Computed Mutations in a Nanobody against a ThiS Family Protein

The target is a ThiS family protein from Acinetobacter, possibly one domain of a longer chain. Proteins of this family are best known as small sulfur carriers in thiamine synthesis.

Target sequence: MAEIKIKIETYGVIERHLPKDLILSCIENGLVAEILKQISDRYPDSLKSLDRCACAIGDEIISRHQKLSKDCTLVLLSPVAGG

The binder is a nanobody, a single antibody domain that reads its target mainly through three loops, CDR1 to CDR3. Both chains are numbered sequentially as shown, so antibody numbering schemes do not apply.

Starting nanobody: QVQLQESGGGLVQAGGSLRLSCAVSGIFSSVDAHYWYRQAPGKQRELVAIIATDGRAVYADSAKGRFTISRDNTKNTVYLQMDNLKPEDTAVYYCNALVGDVYYWGQGTQVTVSS

Modelled complex:
């Protein structure tokens, strides 16, 4: 069972609640949602922003149900309008 | 306090291009992010693109490679360049901005792509 490293990049409001240079580990094929839970567990003040952030890899928006199979940078962008 | 106004929509043949504009006016200290959404008849509104304060842009799968979001900070205006348009792109396009903790919406601009 391999671990992978996920670098977190933040843009917009979420930047105010998370440290710069945040790197997390998860098991290979872990869900994006599980990474977000690790973040909110460690940084509870980020929860509201994280619940509504757009997630991306490269320049493509991805689902929280997507699996991460290798080291990557997960981009979190300002909460989207959900209501 | 903040107002958004879209322009640039219209009728275009498939394969054509349009540039949408979203002018932001009113009293605000900074805009945290800008978004383009679209809503086709009978479908739910969907996110098309985001541009963050520093110019970082990301796109929905349906827009990637054909659409480009950009911003002119001197005019407080955000653009959506749409190339190689397809009939499936027919929708009302809405700009949306996050200012402080509040979301502001434009009224929408119709884009119709004929085959």
């Amino acid at each position: 069972m391999a671990e992978i490293k996920i670098k977190i990049e933040t843009y917009g409001v979420i930047e105010r609640h998370l440290p710069k240079d945040l790197i997390l580990s998860c098991i290979e094929n872990g869900l994006v949602a599980e990474i977000l839970k690790q973040i909110s567990d460690r940084y509870p003040d980020s929860l509201k922003s994280l619940d509504r952030c757009a997630c991306a890899i490269g320049d493509e928006i991805i689902s929280r149900h997507q699996k991460l199979s290798k080291d990557c940078t997960l981009v979190l962008l300002s909460p989207v309008a959900g209501g | 306090q903040v107002q958004l106004q879209e322009s640039g929509g219209g009728l275009v043949q498939a394969g054509g291009s349009l540039r949408l504009s979203c002018a932001v006016s009113g009293i605000f200290s900074s805009v945290d992010a800008h978004y383009w959404y679209r809503q086709a008849p009978g479908k739910q509104r969907e996110l098309v693109a985001i541009i963050a304060t520093d110019g970082r842009a990301v796109y929905a799968d349906s827009a990637k490679g054909r659409f480009t979001i950009s911003r002119d900070n001197t005019k407080n205006t955000v653009y959506l360049q749409m190339d190689n348009l397809k009939p499936e792109d027919t929708a009302v396009y809405y700009c949306n901005a996050l200012v402080g903790d509040v979301y502001y919406w434009g009224q929408g601009t119709q884009v119709t792509v004929s085959s």

Every structure and ranking here came from calculation; no binding was measured, and whether any of these designs binds is unknown.

In the starting model, CDR2 covered much of the site. The binder's Ile50 and Val58 lay against the target's Ile61 and Leu77, while Arg56 rested on Tyr11 and hydrogen-bonded to the backbone of Gly58. From CDR1, Asp32 formed a salt bridge with the target's Arg16, and Tyr35 hydrogen-bonded to the backbone of Pro79. Tyr103 in CDR3 covered Pro79, Val80 and Ala81. At the edge, framework Lys64 paired with the target's acidic Asp59 and Glu60. This was the first working design.

Trial 1. The mutation was I50W, in CDR2. Its predicted effect was strongly negative, and the working design stayed as it was. Ile50 had sat against the target's Ile61 and Leu77, an apolar pairing. With Trp50, the model no longer settled on a reliable way of docking. The much larger ring system may simply have been too big for the space isoleucine filled.

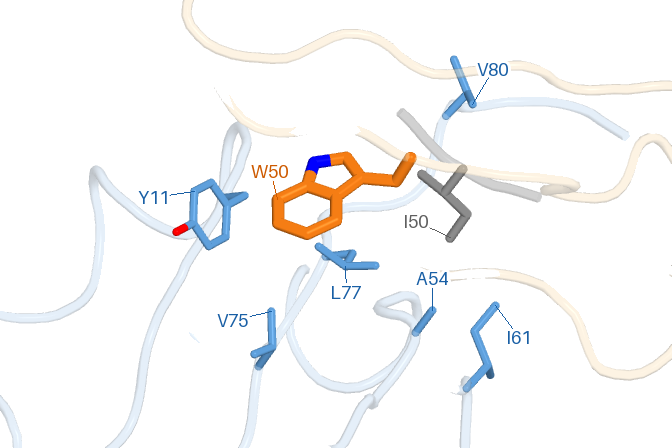
Close-up of I50W, with the old side chain in gray, the new one in orange and target residues, including Ile61 and Leu77, in blue. Here and below, any dashes link polar atoms that lie close in one sampled model; the description keeps to bonds found in a majority of the models.

Trial 2. D32I/Y35R changed two CDR1 residues. The pair was a far poorer predicted binder and was not kept. Asp32 had touched the target's Val13 and paired with Arg16; Tyr35 had hydrogen-bonded to the Pro79 backbone and lain against Val80. The variant had no dependable predicted pose. Isoleucine cannot form a salt bridge, which may have contributed, but the two mutations cannot be separated.

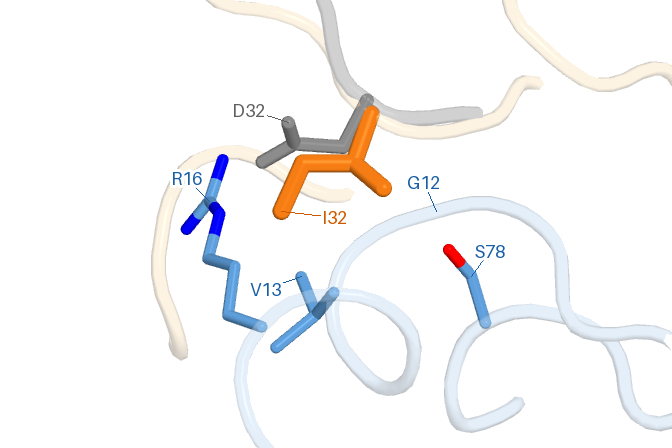
Close-up of D32I laid onto the earlier design's pose, with the target's Val13 and Arg16 among the residues drawn.

Trial 3. I50Y/N96I combined a CDR2 mutation with one in CDR3. The calculation disfavored it heavily, so neither was carried forward. Ile50 again had the target's Ile61 and Leu77 to lose, whereas Asn96 had made only a marginal contact with Ala81. Docking became uncertain in the model. Tyrosine's bulk and polar hydroxyl may have suited the apolar spot poorly, though N96I could also have played a part.

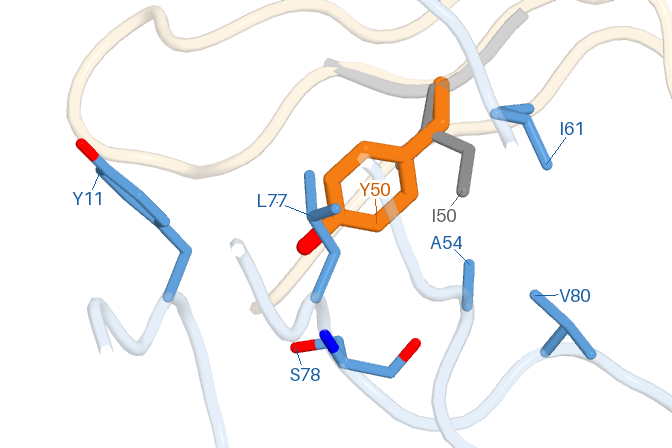
Close-up of I50Y laid onto the earlier design's pose, with the target's Ile61 and Leu77 among the residues drawn.

Trial 4. A57E, also in CDR2, was tried alone. It was predicted to destabilize the complex by a large margin, and Ala57 was retained. That small side chain had only grazed the target's Asp59, so little contact was at stake. The glutamate variant nevertheless lost a trustworthy pose. A likely reason is repulsion, since the mutation brought a negative charge toward an acidic patch containing Asp59 and Glu60.

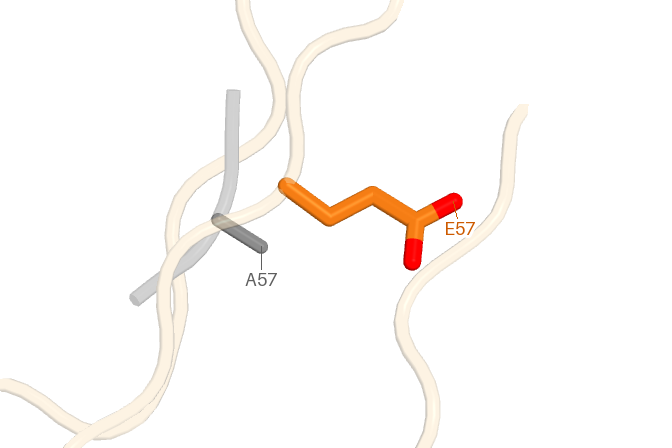
Close-up of A57E, in which no target residue is close enough to be drawn.

Trial 5. D32E/V58S/Y103T touched all three CDRs. The combination ranked far worse, leaving the working design unchanged. Val58 had contacted the target's Ala56, Asp59, Ile61 and Leu77, and Tyr103 had both covered Pro79, Val80 and Ala81 and hydrogen-bonded to the backbone of the first two. Asp32 had held Arg16. No convincing pose was predicted for the variant. Serine and threonine offer less apolar surface than the residues they replaced, a plausible cost, but no single mutation can be blamed.

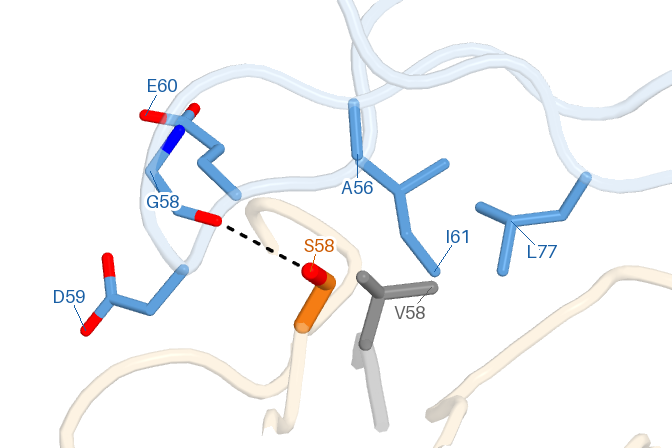
Close-up of V58S, with the target's Ala56, Asp59, Ile61 and Leu77 among the residues drawn.

Trial 6. D54G/V102L paired a CDR2 mutation with one in CDR3. The predicted effect was positive, and both mutations entered the working design. Asp54 had rested on the target's Tyr11, a contact that Gly54 gave up; residue 102 had no steady contact before or after. The direct contacts therefore do not explain the gain. Removing a negative charge near a target surface rich in acids may have helped, but the two mutations were never tested apart.

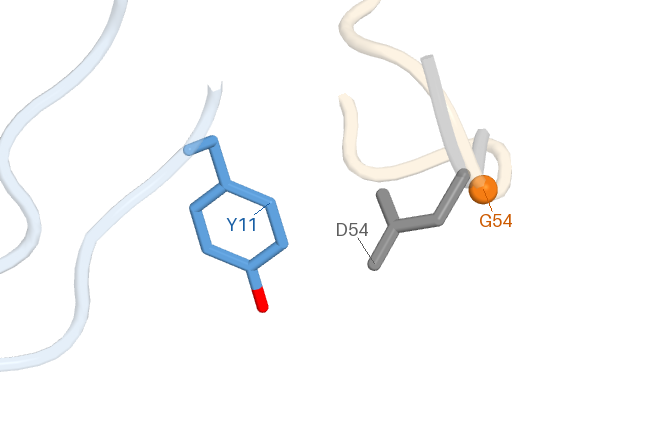
Close-up of D54G, with the target's Tyr11 drawn.

Trial 7. A33R was a single mutation in CDR1. It made a far poorer predicted binder, so Ala33 stayed. Alanine had been only at the fringe of the target's Ser78. Once arginine replaced it, the model could not place the nanobody with confidence. The long, charged side chain was probably costly in a region where uncharged residues such as Tyr11 and Leu77 lay nearby.

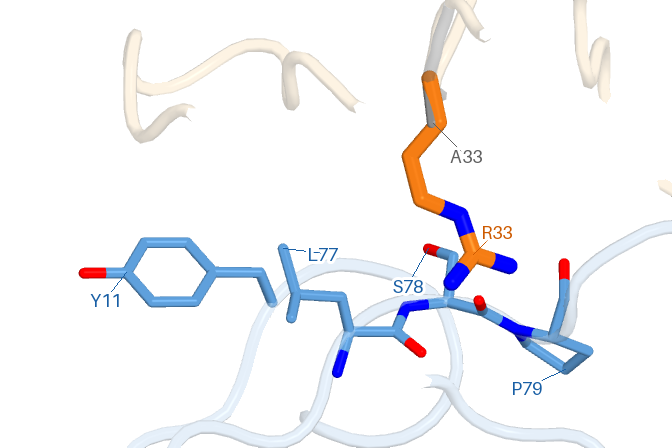
Close-up of A33R laid onto the earlier design's pose, with the target's Tyr11, Leu77, Ser78 and Pro79 drawn.

Trial 8. I50L/R56N/Y59V altered three CDR2 positions. The set ranked far worse and was dropped. In the working design, Arg56 now formed a salt bridge with the target's Glu9 as well as touching Tyr11 and hydrogen-bonding to the Gly58 backbone. Ile50 lay on Ile61, and Tyr59 shared backbone hydrogen bonds with Asp59 and Ile61. The new pose was unreliable. Asparagine carries no charge to pair with Glu9, one possible cause among the three mutations.

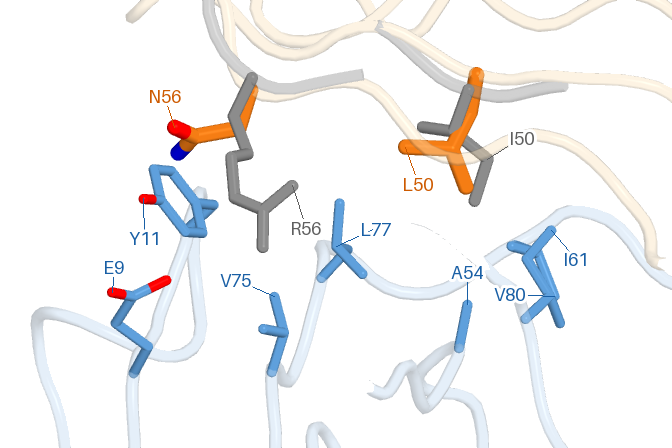
Close-up of R56N and I50L laid onto the earlier design's pose, with the target's Glu9, Tyr11 and Ile61 among the residues drawn.

Trial 9. T53R/V58F/L98F joined two CDR2 mutations to one in CDR3. This variant ranked better and became the working design. Thr53 had only brushed the target's Tyr11; Arg53 formed a salt bridge with Glu15. Phe58 kept valine's contacts with Ala56, Asp59, Ile61 and Leu77 and added Val75, while Phe98 reached Val13 and Pro79. Ile50 also touched Leu77 again. Against that, Lys64 lost its contact with Glu60, and Tyr103 its hydrogen bond to the Pro79 backbone. Added charge pairing and apolar contact plausibly outweighed those losses, though the shares of the three are unknown.

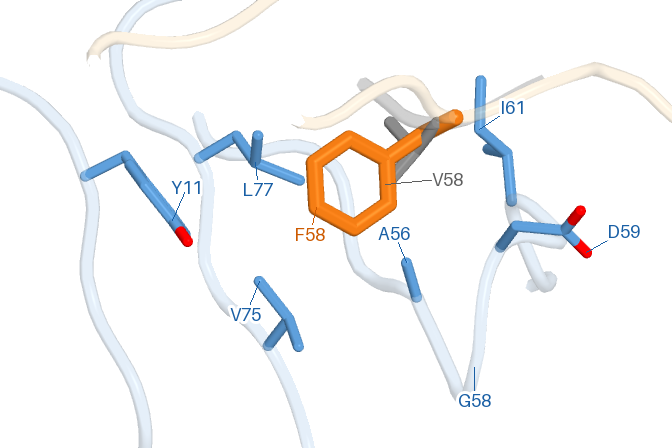
Close-up of V58F, with the target's Ala56, Ile61, Val75 and Leu77 among the residues drawn.

Trial 10. Y35D/R53N/F58E spanned CDR1 and CDR2. It was predicted to destabilize the complex severely, and none of it was adopted. At stake were Tyr35's hydrogen bond to the Pro79 backbone, Arg53's salt bridge with Glu15 and Phe58's broad apolar contact. The variant yielded no firm pose. Glutamate at 58 would set a negative charge near the target's Asp59 and among apolar residues, a likely but unisolated contributor.

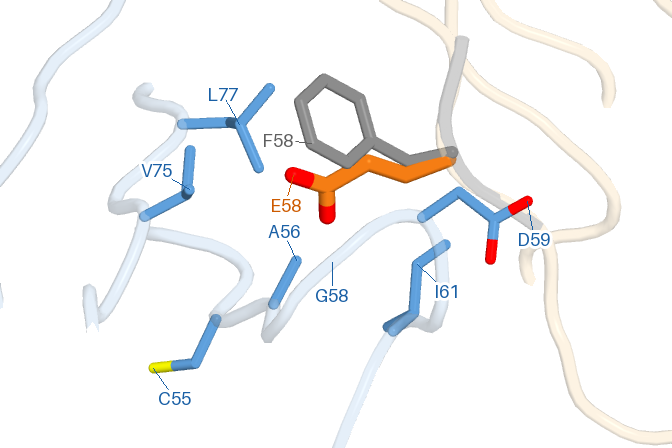
Close-up of F58E laid onto the earlier design's pose, with the target's Asp59, Ile61, Val75 and Leu77 among the residues drawn.

Trial 11. D32N/I50F/Y59F came next, in CDR1 and CDR2. The calculation strongly disfavored the trio, and the working design stood. Here the interface was still modeled, and much of it survived. Residue 32 had no steady contact either way, and residue 59 kept its backbone hydrogen bonds with the target's Asp59 and Ile61. Phe50 exchanged Ile61 for Tyr11 while holding Leu77, and Phe58 also left Ile61 but met Gly58. Lys64 regained Glu60. These modest shifts do not account for so large a drop.

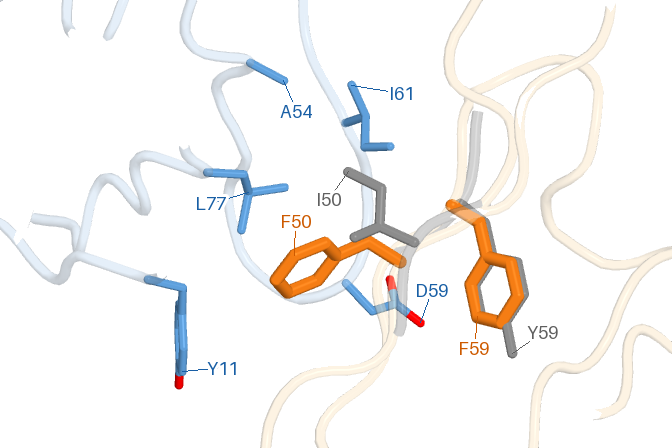
Close-up of Y59F and I50F, with the target's Tyr11, Asp59, Ile61 and Leu77 among the residues drawn.

Trial 12. F98N was a single mutation in CDR3. The predicted effect was essentially neutral, and the working design kept Phe98. Phenylalanine had touched the target's Val13 and Pro79; asparagine held on to Pro79 alone. The contact with Val13 therefore seems to have contributed little to the ranking.

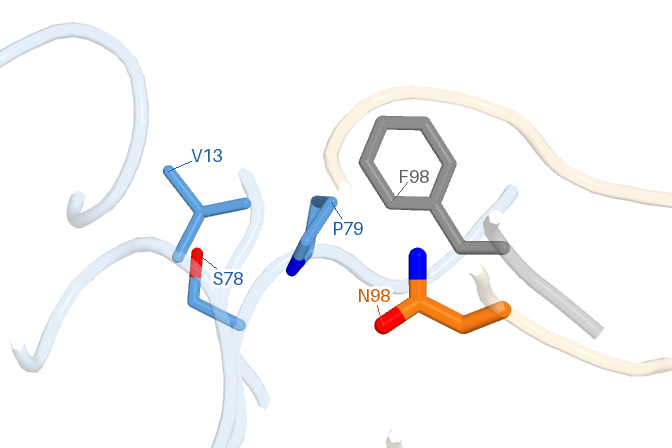
Close-up of F98N, with the target's Val13, Ser78 and Pro79 drawn.

Trial 13. Y35S/R56N/F58P again combined CDR1 and CDR2. It proved a much poorer predicted binder and was set aside. Ser35 lost steady contact with the target, including the hydrogen bond to the Pro79 backbone. Asn56 lost the salt bridge with Glu9, and Arg53 its own with Glu15. Pro58 still met Ala56, Asp59 and Ile61 and gained Glu60, but gave up Val75 and Leu77. Losing both charge pairs probably hurt, alongside the reduced apolar contact.

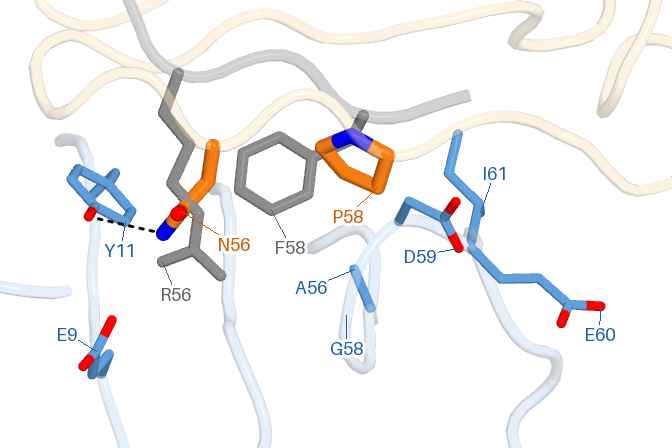
Close-up of F58P and R56N, with the target's Glu9, Tyr11, Asp59 and Ile61 among the residues drawn.

Trial 14. F58V/Y59L changed neighboring CDR2 residues. The pair ranked far worse, so Phe58 and Tyr59 remained. Docking was no longer predicted with confidence. Valine has less surface than phenylalanine to offer the target's Val75 and Leu77, yet earlier working designs had carried Val58, so its return alone is not an obvious explanation. Tyr59's recorded hydrogen bonds to Asp59 and Ile61 ran through its backbone, which leaves the effect of Y59L unclear too.

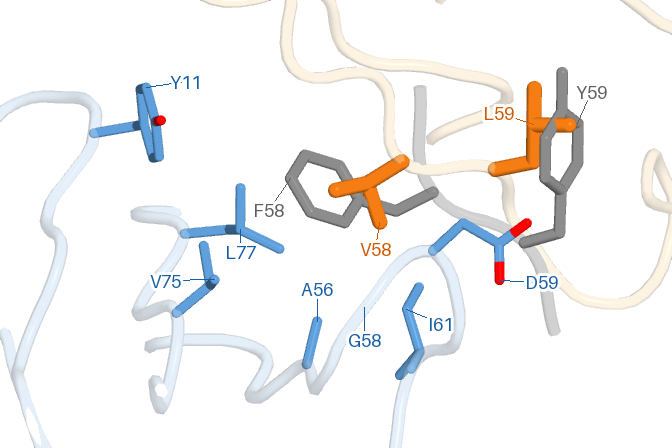
Close-up of F58V and Y59L, with the target's Asp59, Ile61, Val75 and Leu77 among the residues drawn.

Trial 15. Y35I/R56Y put one mutation in CDR1 and one in CDR2. Its predicted effect was strongly negative, and neither was retained. Tyr35 had hydrogen-bonded to the target's Pro79 backbone, and Arg56 had paired with Glu9. The model gave the variant no secure pose. An isoleucine side chain cannot hydrogen-bond and tyrosine lacks arginine's positive charge, so both interactions were probably lost, in unknown proportion.

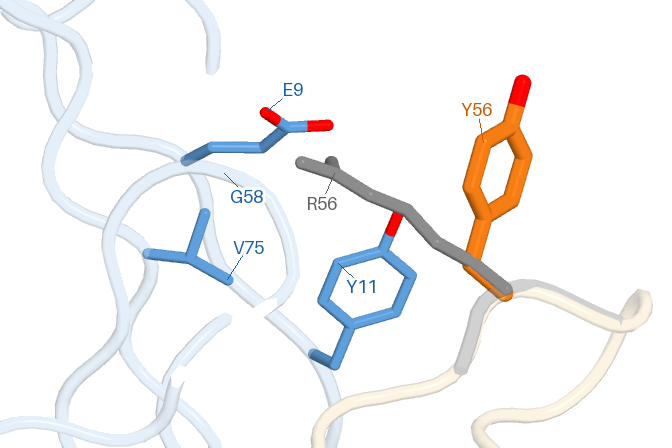
Close-up of R56Y laid onto the earlier design's pose, with the target's Glu9, Tyr11, Gly58 and Val75 drawn.

Trial 16. A33M was a lone mutation in CDR1. It was favored by the calculation and joined the working design. Ala33 had lacked steady contact, whereas Met33 lay against the target's Tyr11 and Leu77. Lys64 also recovered its contact with Glu60. The likely benefit was extra apolar surface without the charge that arginine had brought to this position.

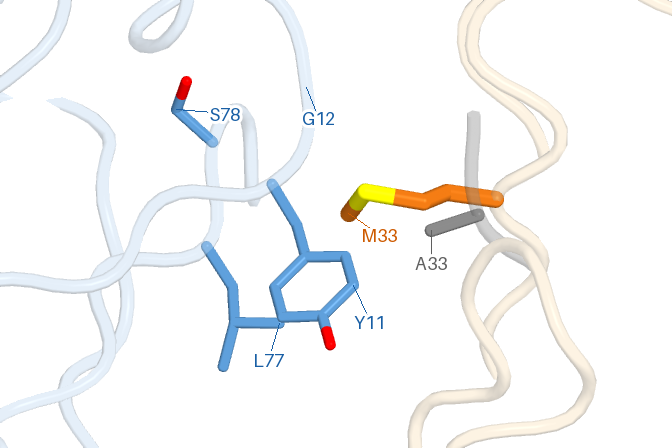
Close-up of A33M, with the target's Tyr11, Gly12, Leu77 and Ser78 drawn.

The last working design was the best overall, with a large predicted improvement over the start. It carried A33M/T53R/D54G/V58F/L98F/V102L.

Final nanobody: QVQLQESGGGLVQAGGSLRLSCAVSGIFSSVDMHYWYRQAPGKQRELVAIIARGGRAFYADSAKGRFTISRDNTKNTVYLQMDNLKPEDTAVYYCNAFVGDLYYWGQGTQVTVSS

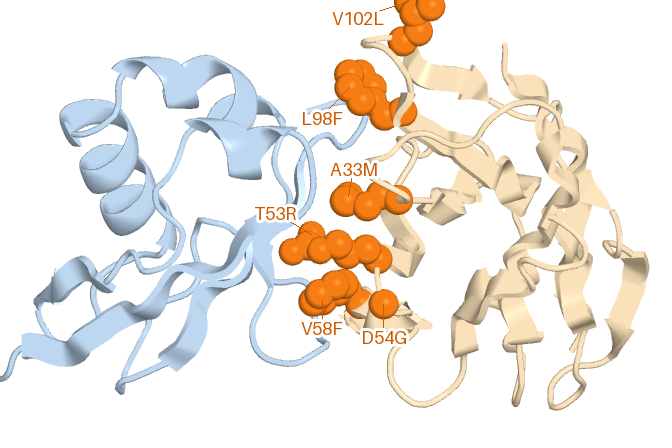
The whole final complex, with the target in pale blue, the binder in pale orange and the side chains that differ from the start as orange spheres.

What this target wants from a binder, as far as the predictions go, is an apolar center flanked by positive charge. The center is the target's Ile61, Leu77, Val75 and Ala56, met by binder positions 50 and 58. Position 50 favored isoleucine: tryptophan alone ranked far worse, and tyrosine, leucine and phenylalanine all appeared in losing combinations. Position 58 appears to favor a broad apolar side chain. Phenylalanine arrived in a successful group, while serine, glutamate and proline occurred only in losing ones. Position 33, beside Tyr11 and Leu77, gave the clearest contrast, because methionine helped and arginine hurt, each as a single mutation.

Around this center, the predictions favor arginine at 53 and 56, facing the target's Glu15 and Glu9, and lysine at 64 near Asp59 and Glu60. Added negative charge near those acids is best avoided, as A57E showed by itself. Tyrosine at 35, which hydrogen-bonds to the Pro79 backbone, also looks worth keeping, since arginine, aspartate, serine and isoleucine there all came in losing sets. Tyr103 covers the neighboring Val80 and Ala81, but was changed only within a group. Position 98 is more forgiving, with phenylalanine and asparagine ranking about equally. The separate roles of Gly54 and Leu102, and of residues 32 and 59, remain unresolved.